# Side-chain chemistry of a minibinder against a phage tail protein

This site posed the problem of covering two different surfaces at once: a helix whose hydrophobic side chains lay among charged ones, and a set of strands mixing greasy and small polar residues. The target was a phage tail protein from Alphaproteobacteria, possibly a single domain of it, and the binder was a three-helix protein of 64 residues.

Target sequence: MKDATERLTLTRLRIHAGNYEAEVSGADGATAAPEVVVLHQSLPLPGVTFARAGAGGGWLLRAPIPPELLSDGVQSFLVKDELTGDTLDAFAIVAGTPLEDDIRAEVALLREELDLLKRAFRRHVKETAG

Starting binder: QDELFERILILIFIKLAYLKKYASSDLREEIEELMKEVVEYHEEVFGEGSDDIEIFEEFFEEAQ

In silico complex, binder last:
């Protein structure tokens, strides 16, 4: 269940001129910009800005996409509320149409990354089991 | 508490969902199998009560 009074609501507007743009609402009466970050490979993008959306009391989020990320392959991003940990949006940018061989190589890499993650997490759980 | 592990897992899923759109039928099926494995692992580790589960499920359905 989603309720604007309990969590932020984000509506993706566009990816335009190298920027991810979205409207953020649900911070009733707040005078400060919402604490929303855009993550790439678990690291926040620099240069994210917020401006008041004129008519509604919401905020316009703009996140510049570093140009070096607009190369071959798929780059994925998470948009998160840093205060609650909620994921507000998830998107990807694909530069060109990937060749089948490039897709196959990336899938193999992602399978290996999943396997490594599972092993790391099992170790973490055993060390913190309580 | 295990937020980093969940973030990485979701990012893997997002990449797979987008790659699926461009893959041939054989590779698409392989991608779908891996995406299912990611969802099953997420449910096993973080449970259905995770705050990110709604977004995760949405991407999974759109990648169908």
């Amino acid at each position: 269940m989603k309720d604007a009074t309990e969590r932020l609501t984000l509506t993706r507007l566009r990816i335009h001129a190298g920027n991810y743009e979205a409207e953020v609402s649900g911070a009733d009466g707040a005078t400060a910009a919402p604490e929303v970050v855009v993550l790439h490979q678990s690291l926040p993008l620099p240069g994210v800005t917020f401006a008041r959306a004129g008519a509604g009391g919401g905020w316009l989020l703009r996140a510049p996409i570093p140009p070096e990320l607009l190369s071959d392959g798929v780059q994925s991003f998470l948009v998160k509320d840093e205060l609650t940990g909620d994921t507000l949006d998830a998107f990807a940018i694909v530069a060109g149409t990937p060749l089948e061989d490039d897709i196959r190589a990336e899938v193999a890499l992602l399978r290996e990354e999943l396997d490594l993650l599972k092993r790391a997490f099992r170790r973490h759980v055993k060390e913190t089991a309580g | 508490q295990d937020e980093l592990f969940e973030r990485i897992l979701i990012l893997i899923f997002i990449k797979l969902a987008y790659l699926k759109k461009y893959a041939s039928s054989d590779l698409r099926e392989e991608i779908e199998e891996l995406m299912k494995e990611v969802v099953e692992y997420h449910e096993e580790v973080f449970g259905e009560g995770s705050d990110d589960i709604e977004i995760f499920e949405e991407f999974f359905e759109e990648a169908q």

All structures and effects on binding were computed from modelled interfaces, and none was measured. Each step applied several swaps to the current lead, the best design up to that point. Swapped residues are always the binder's, and their contact partners the target's.

## Step 1. Positions 2, 5 and 54

Tyrosine in place of Asp2, methionine in place of Phe5 and lysine in place of Glu54 were predicted to be neutral, so the starting design stayed. Both helix 1 positions lost His124 but kept Phe121, suggesting that the His124 contacts mattered little. Position 54, in helix 3, had no steady partner either way.

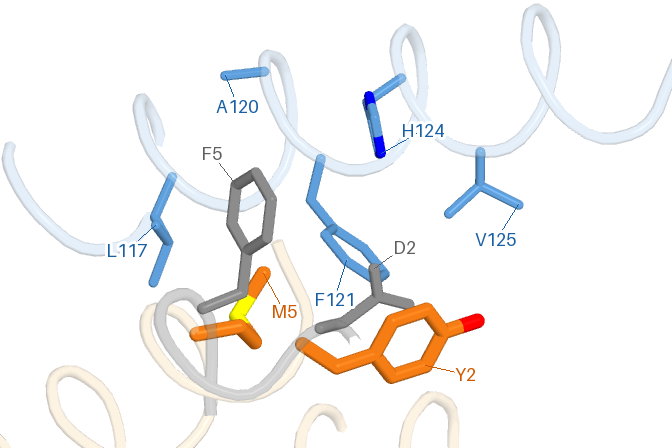
Methionine in place of Phe5 and tyrosine in place of Asp2 near target Leu117, Phe121 and His124, with old side chains gray, new ones orange and target residues blue. The close-ups each come from a single predicted structure, whose polar contacts are dashed; a bond that most other predictions lack is treated as absent in the text.

## Step 2. Positions 11, 22 and 34

Histidine in place of Leu11, leucine in place of Tyr22 and valine in place of Leu34 were expected to leave affinity about the same, and were not kept. In helix 1, His11 traded packing on Leu78 for a hydrogen bond to Ser76, perhaps an even exchange, while Leu22 lost Val94. Val34, in helix 2, still touched Arg111.

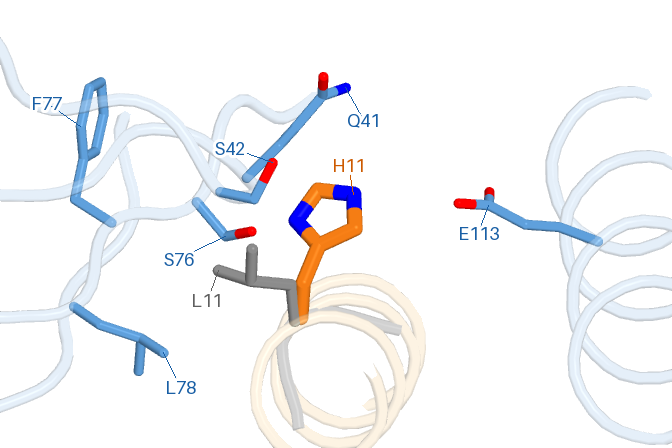
Histidine in place of Leu11 near target Gln41, Ser76 and Leu78.

## Step 3. Positions 11, 16, 18 and 22

Phenylalanine in place of both Leu11 and Tyr18, arginine in place of Leu16 and methionine in place of Tyr22 were predicted to diminish binding greatly, and were discarded. No reliable binding arrangement emerged, so contacts could not explain the loss. Leu16 had rested on Leu110, plausibly a poor neighbour for a charge.

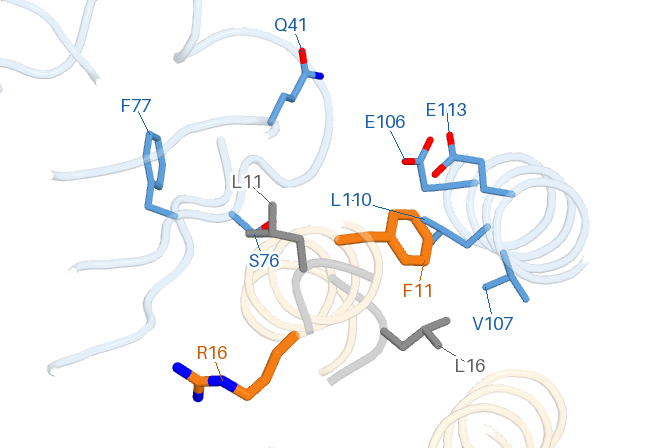
Phenylalanine in place of Leu11 and arginine in place of Leu16, laid onto the earlier design's pose near target Ser76 and Leu110.

## Step 4. Positions 5, 15 and 41

Glutamate in place of Phe5, arginine in place of Lys15 and leucine in place of Tyr41 were predicted to be harmless, but did not displace the current lead. Arg15 added salt bridges to Glu106 and Glu113, and Leu41 reached Phe121. Those gains may have been offset by the charge of Glu5 lying against Leu117 and Phe121.

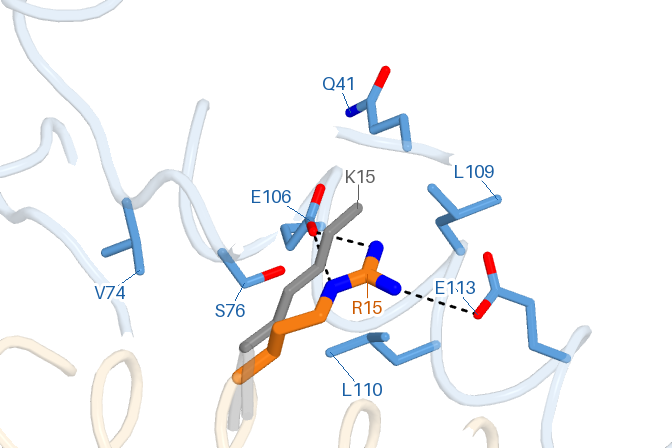
Arginine in place of Lys15 near target Glu106, Leu110 and Glu113.

## Step 5. Positions 12 and 41

Serine in place of Ile12 and phenylalanine in place of Tyr41 were predicted to boost binding, and this variant became the current lead. Ser12 gave up most of isoleucine's packing on Leu110, Glu113 and Leu114. In helix 2, Tyr41 had touched only Lys118, whereas Phe41 also covered Leu114, Leu117 and Phe121. Without its hydroxyl, the ring probably settled more readily into this hydrophobic patch, although neither swap was tested alone.

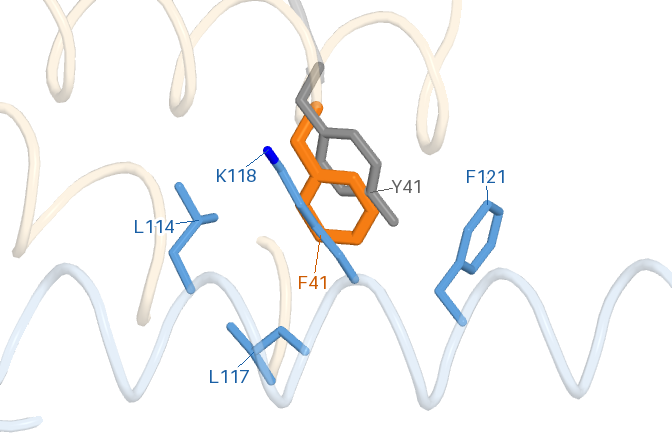
Phenylalanine in place of Tyr41 near target Leu114, Leu117, Lys118 and Phe121.

## Step 6. Positions 22 and 52

With lysine in place of Tyr22 and asparagine in place of Asp52, the predicted effect was neutral and the current lead stood. At the end of helix 1, Lys22 kept Pro98 but lost Val94 and Thr97. Asn52, in helix 3, gained a hydrogen bond to Thr87. The ring at position 22 seemed dispensable.

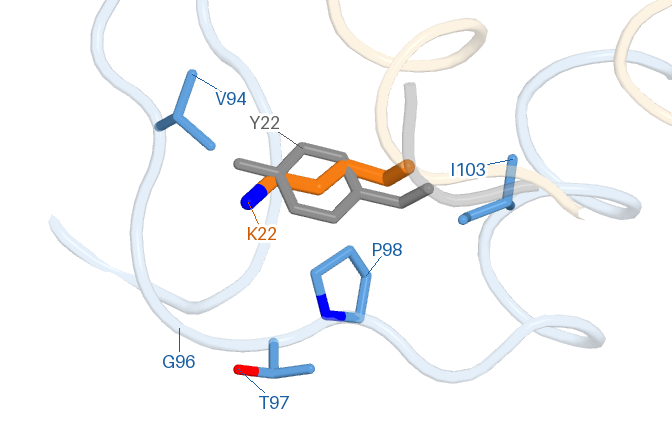
Lysine in place of Tyr22 near target Val94, Thr97 and Pro98.

## Step 7. Positions 12, 14 and 22

Isoleucine in place of Ser12, valine in place of Ile14 and lysine in place of Tyr22 were expected to reduce affinity, and were dropped. Ile12 regained its helix contacts, Val14 added Ala92 to Ser76, and Lys22 only grazed Pro98 and Ile103. The binder's Glu6 lost a salt bridge to Lys80, but the contacts offered no clear cause.

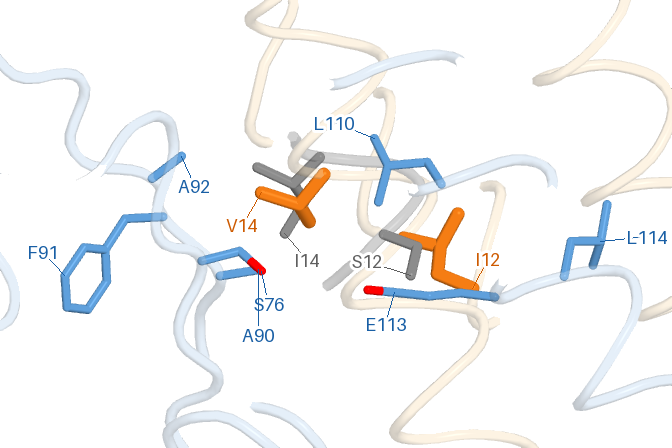
Valine in place of Ile14 and isoleucine in place of Ser12 near target Ser76, Ala92, Leu110 and Leu114.

## Step 8. Positions 1, 12 and 18

Serine in place of Gln1, isoleucine in place of Ser12 and alanine in place of Tyr18 were predicted to be neutral, leaving the current lead unchanged. The terminal residue had no steady contact, and Ala18 surrendered most of the ring's packing on Val74, Ala92 and Val94. Ile12 again reached the target helix, and its return without a net penalty hinted that serine was not essential.

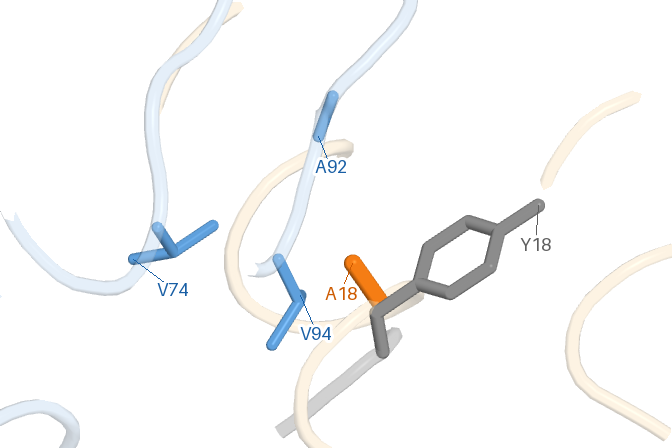
Alanine in place of Tyr18 near target Val74, Ala92 and Val94.

## Step 9. Positions 1, 37 and 59

Serine in place of Gln1, aspartate in place of Glu37 and isoleucine in place of Phe59 were predicted to be beneficial, and all were carried forward. In helix 2, the shorter Asp37 kept the salt bridge to Lys118 and added packing on Leu114. Ile59 touched Ala90 as before, and Ser1 stayed free. A snugger fit may have helped, along with a new salt bridge from the binder's Glu62 to the target's Arg12.

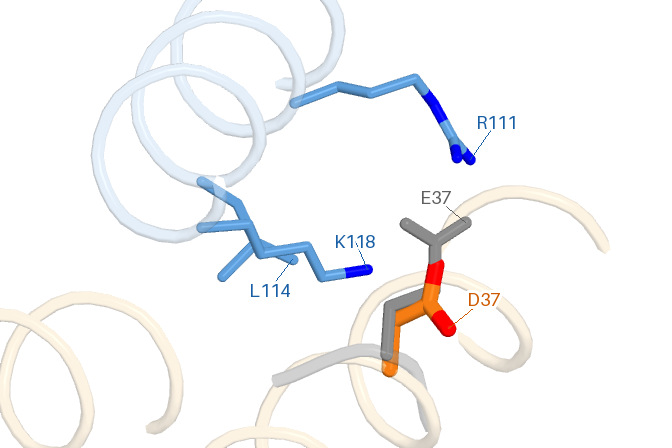
Aspartate in place of Glu37 near target Leu114 and Lys118.

## Step 10. Positions 6, 23, 27 and 37

Alanine in place of Glu6, leucine in place of both Ala23 and Asp37, and valine in place of Leu27 were predicted to be very harmful, and were discarded. Salt bridges to Lys80 and Lys118 disappeared. Leu23, in the loop, reached Glu100, but Val27 lost Glu100 and Ile103, and the binder's Ser24 lost its backbone hydrogen bond to Glu100. Several anchors apparently weakened together.

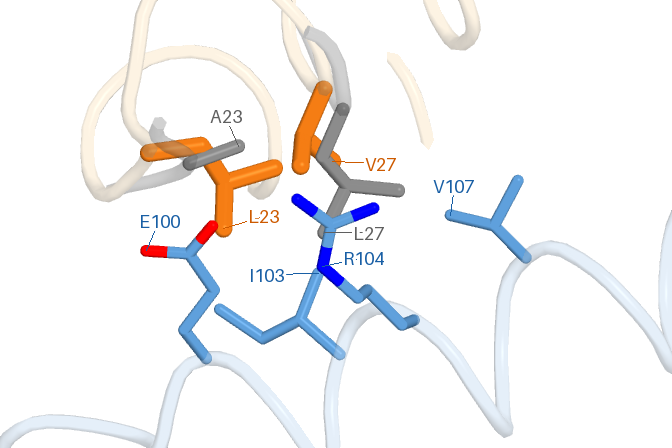
Valine in place of Leu27 and leucine in place of Ala23 near target Glu100, Ile103 and Arg104.

## Step 11. Positions 8, 10, 22 and 27

Aspartate in place of Ile8, threonine in place of Ile10, histidine in place of Tyr22 and lysine in place of Leu27 were expected to reduce affinity sharply, and none was kept. Asp8 and Thr10 set polar groups against Leu117 and Leu78, while His22 retained only Pro98. Lys27 brought a positive charge near Arg104. Desolvation and repulsion probably both contributed.

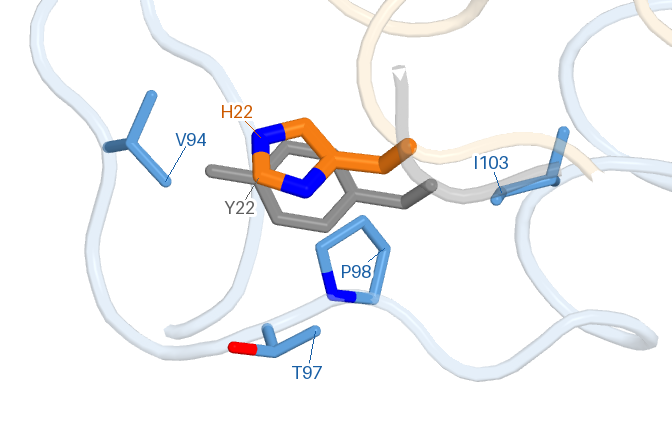
Histidine in place of Tyr22 near target Val94, Thr97 and Pro98.

## Step 12. Positions 7, 14 and 18

Valine in place of Arg7, leucine in place of Ile14 and aspartate in place of Tyr18 were predicted to be strongly deleterious, so the current lead remained. All faced the strands from helix 1. Val7 added Lys80, Leu14 exchanged Ala92 for Phe91, and Asp18 kept only Val74. Since alanine had been tolerated at position 18, a carboxylate on this nonpolar surface was a likelier culprit than loss of the ring.

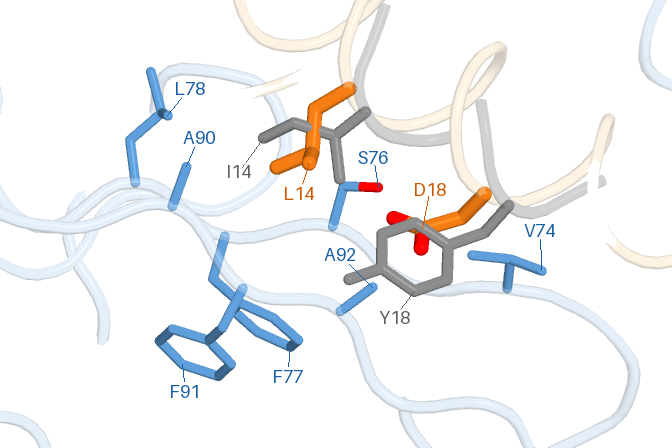
Leucine in place of Ile14 and aspartate in place of Tyr18 near target Val74, Phe91 and Ala92.

## Step 13. Positions 8, 15 and 44

Arginine in place of Ile8, alanine in place of Lys15 and methionine in place of Glu44 were predicted to diminish binding greatly, and were set aside. Arg8 paired with Glu113, but salt bridges from positions 15 and 44 to Glu106 and Arg122 vanished, and Met44 lay on Phe121 instead. Ala15 also lost most of lysine's packing on Val74 and Leu110, so the long aliphatic stem may have mattered alongside the charge.

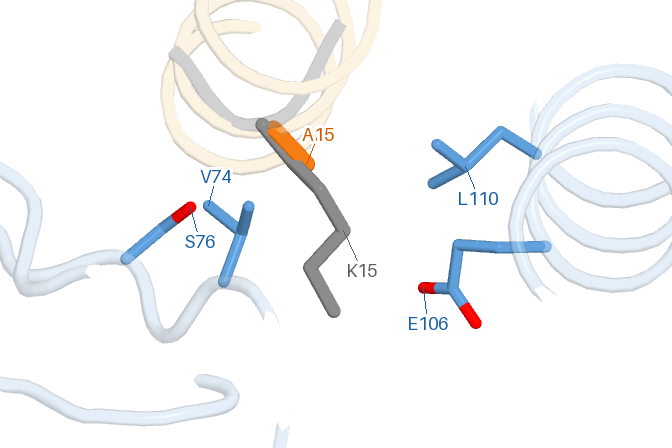
Alanine in place of Lys15 near target Val74, Glu106 and Leu110.

## Step 14. Positions 22, 31 and 41

For methionine in place of Tyr22, phenylalanine in place of Ile31 and asparagine in place of Phe41, a large drop in affinity was predicted, and the variant was dropped. Met22 kept Val94 and Pro98, and Phe31 added Ile103 to Val107. Asn41 touched only Lys118, abandoning Leu114, Leu117 and Phe121. Uncovering that patch was a plausible cause, though the bulkier Phe31 may also have disturbed the fit.

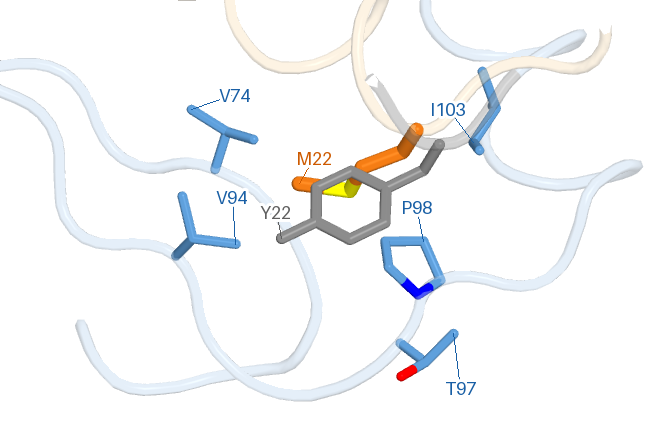
Methionine in place of Tyr22 near target Val74, Val94 and Pro98.

## Step 15. Positions 4, 8 and 14

Proline in place of Leu4, glycine in place of Ile8 and valine in place of Ile14 were predicted to be harmful, and were not retained. Pro4 lost a faint contact with Ser42, Gly8 scarcely reached Leu117, and Val14 lost Ala90. Proline and glycine both disfavor helices, so helix 1 may also have been destabilized.

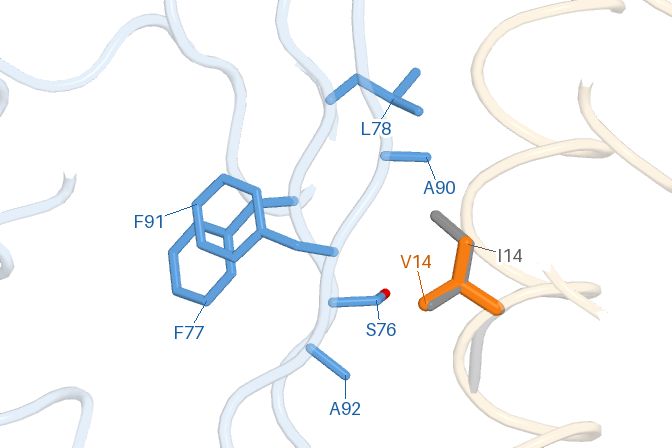
Valine in place of Ile14 near target Ser76, Ala90 and Ala92.

## Step 16. Positions 11, 18, 22 and 55

Asparagine in place of Leu11, alanine in place of Tyr18, lysine in place of Tyr22 and leucine in place of Ile55 were expected to enhance affinity, giving a new current lead. Asn11 lost Gln41 and Phe77 but hydrogen-bonded to Ser76 while still packing on Leu78. Ala18 and Lys22 covered less than the tyrosines had, and Leu55, in helix 3, moved from Ala90 to Asp89 while keeping Thr87. The binder's Ile10 and Ile14 gained Thr87 and Phe91, suggesting that helix 1 had reseated on the strands.

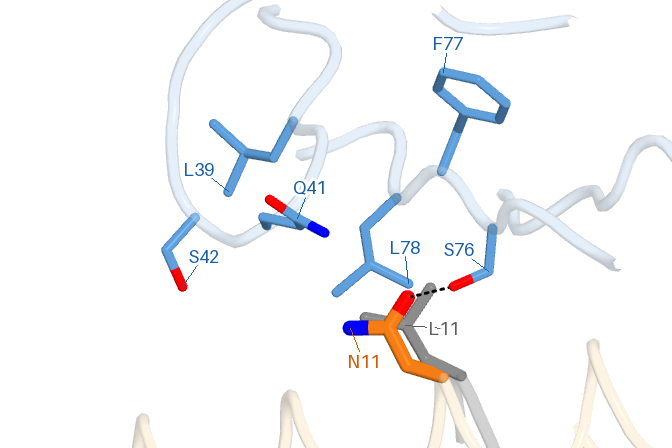
Asparagine in place of Leu11 near target Gln41, Ser76 and Leu78.

## Step 17. Positions 9, 15, 19 and 37

Methionine in place of Leu9, glutamine in place of Lys15, valine in place of Leu19 and asparagine in place of Asp37 were predicted to be deleterious, and were discarded. Gln15 gained a hydrogen bond to Ser76, but Met9 only brushed Leu117, Val19 lost Val74 and Glu106, and Asn37 lost the salt bridge to Lys118. Those losses probably outweighed the new bond.

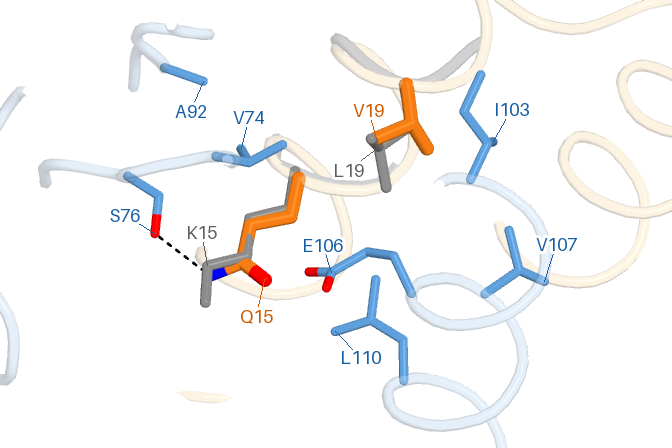
Glutamine in place of Lys15 and valine in place of Leu19 near target Val74, Ser76, Ile103 and Glu106.

## The final design

The best design came from step 16, included the swaps from steps 5 and 9, and was predicted to bind far better than the start, with a confidently modelled interface.

Final binder: SDELFERILINSFIKLAALKKKASSDLREEIEELMKDVVEFHEEVFGEGSDDIELFEEIFEEAQ

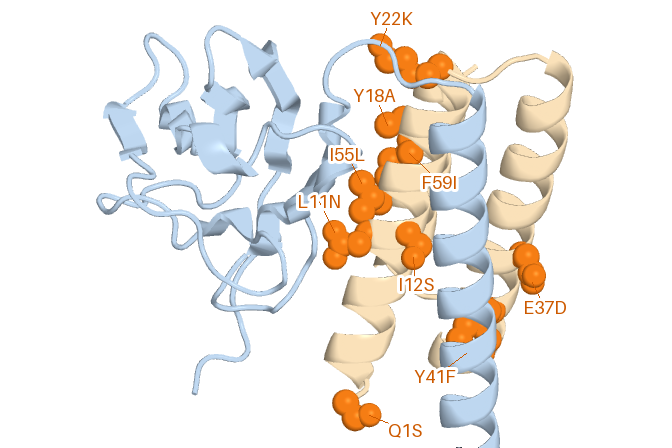
The final complex, with the target pale blue, the binder pale orange and side chains that differ from the start as orange spheres.

## What the predictions favored

Because swaps came in groups, these preferences are inferences. Along the target helix, from Ile103 to Phe121, the predictions favored hydrophobic cover from the binder's Ile8, Leu9, Leu16, Leu19, Leu27 and Phe41. On the strands, they favored the binder's Ile10 and Ile14, with Asn11 bonding to the target's Ser76. Binder position 15 suited a long basic side chain, and acids at 6, 37 and 44 matched the target's Lys80, Lys118 and Arg122. The binder's Ser24 held the target's Glu100 by hydrogen bonds.

Binder positions 12 and 18 tolerated small residues, and position 22 did not need a ring. Changes to avoid, all seen in designs with weaker predicted binding, included charge at binder positions 8, 16, 18 or 27, shorter side chains at 14, 15 or 19, asparagine at 41, loss of the acid at 37, and proline or glycine in helix 1.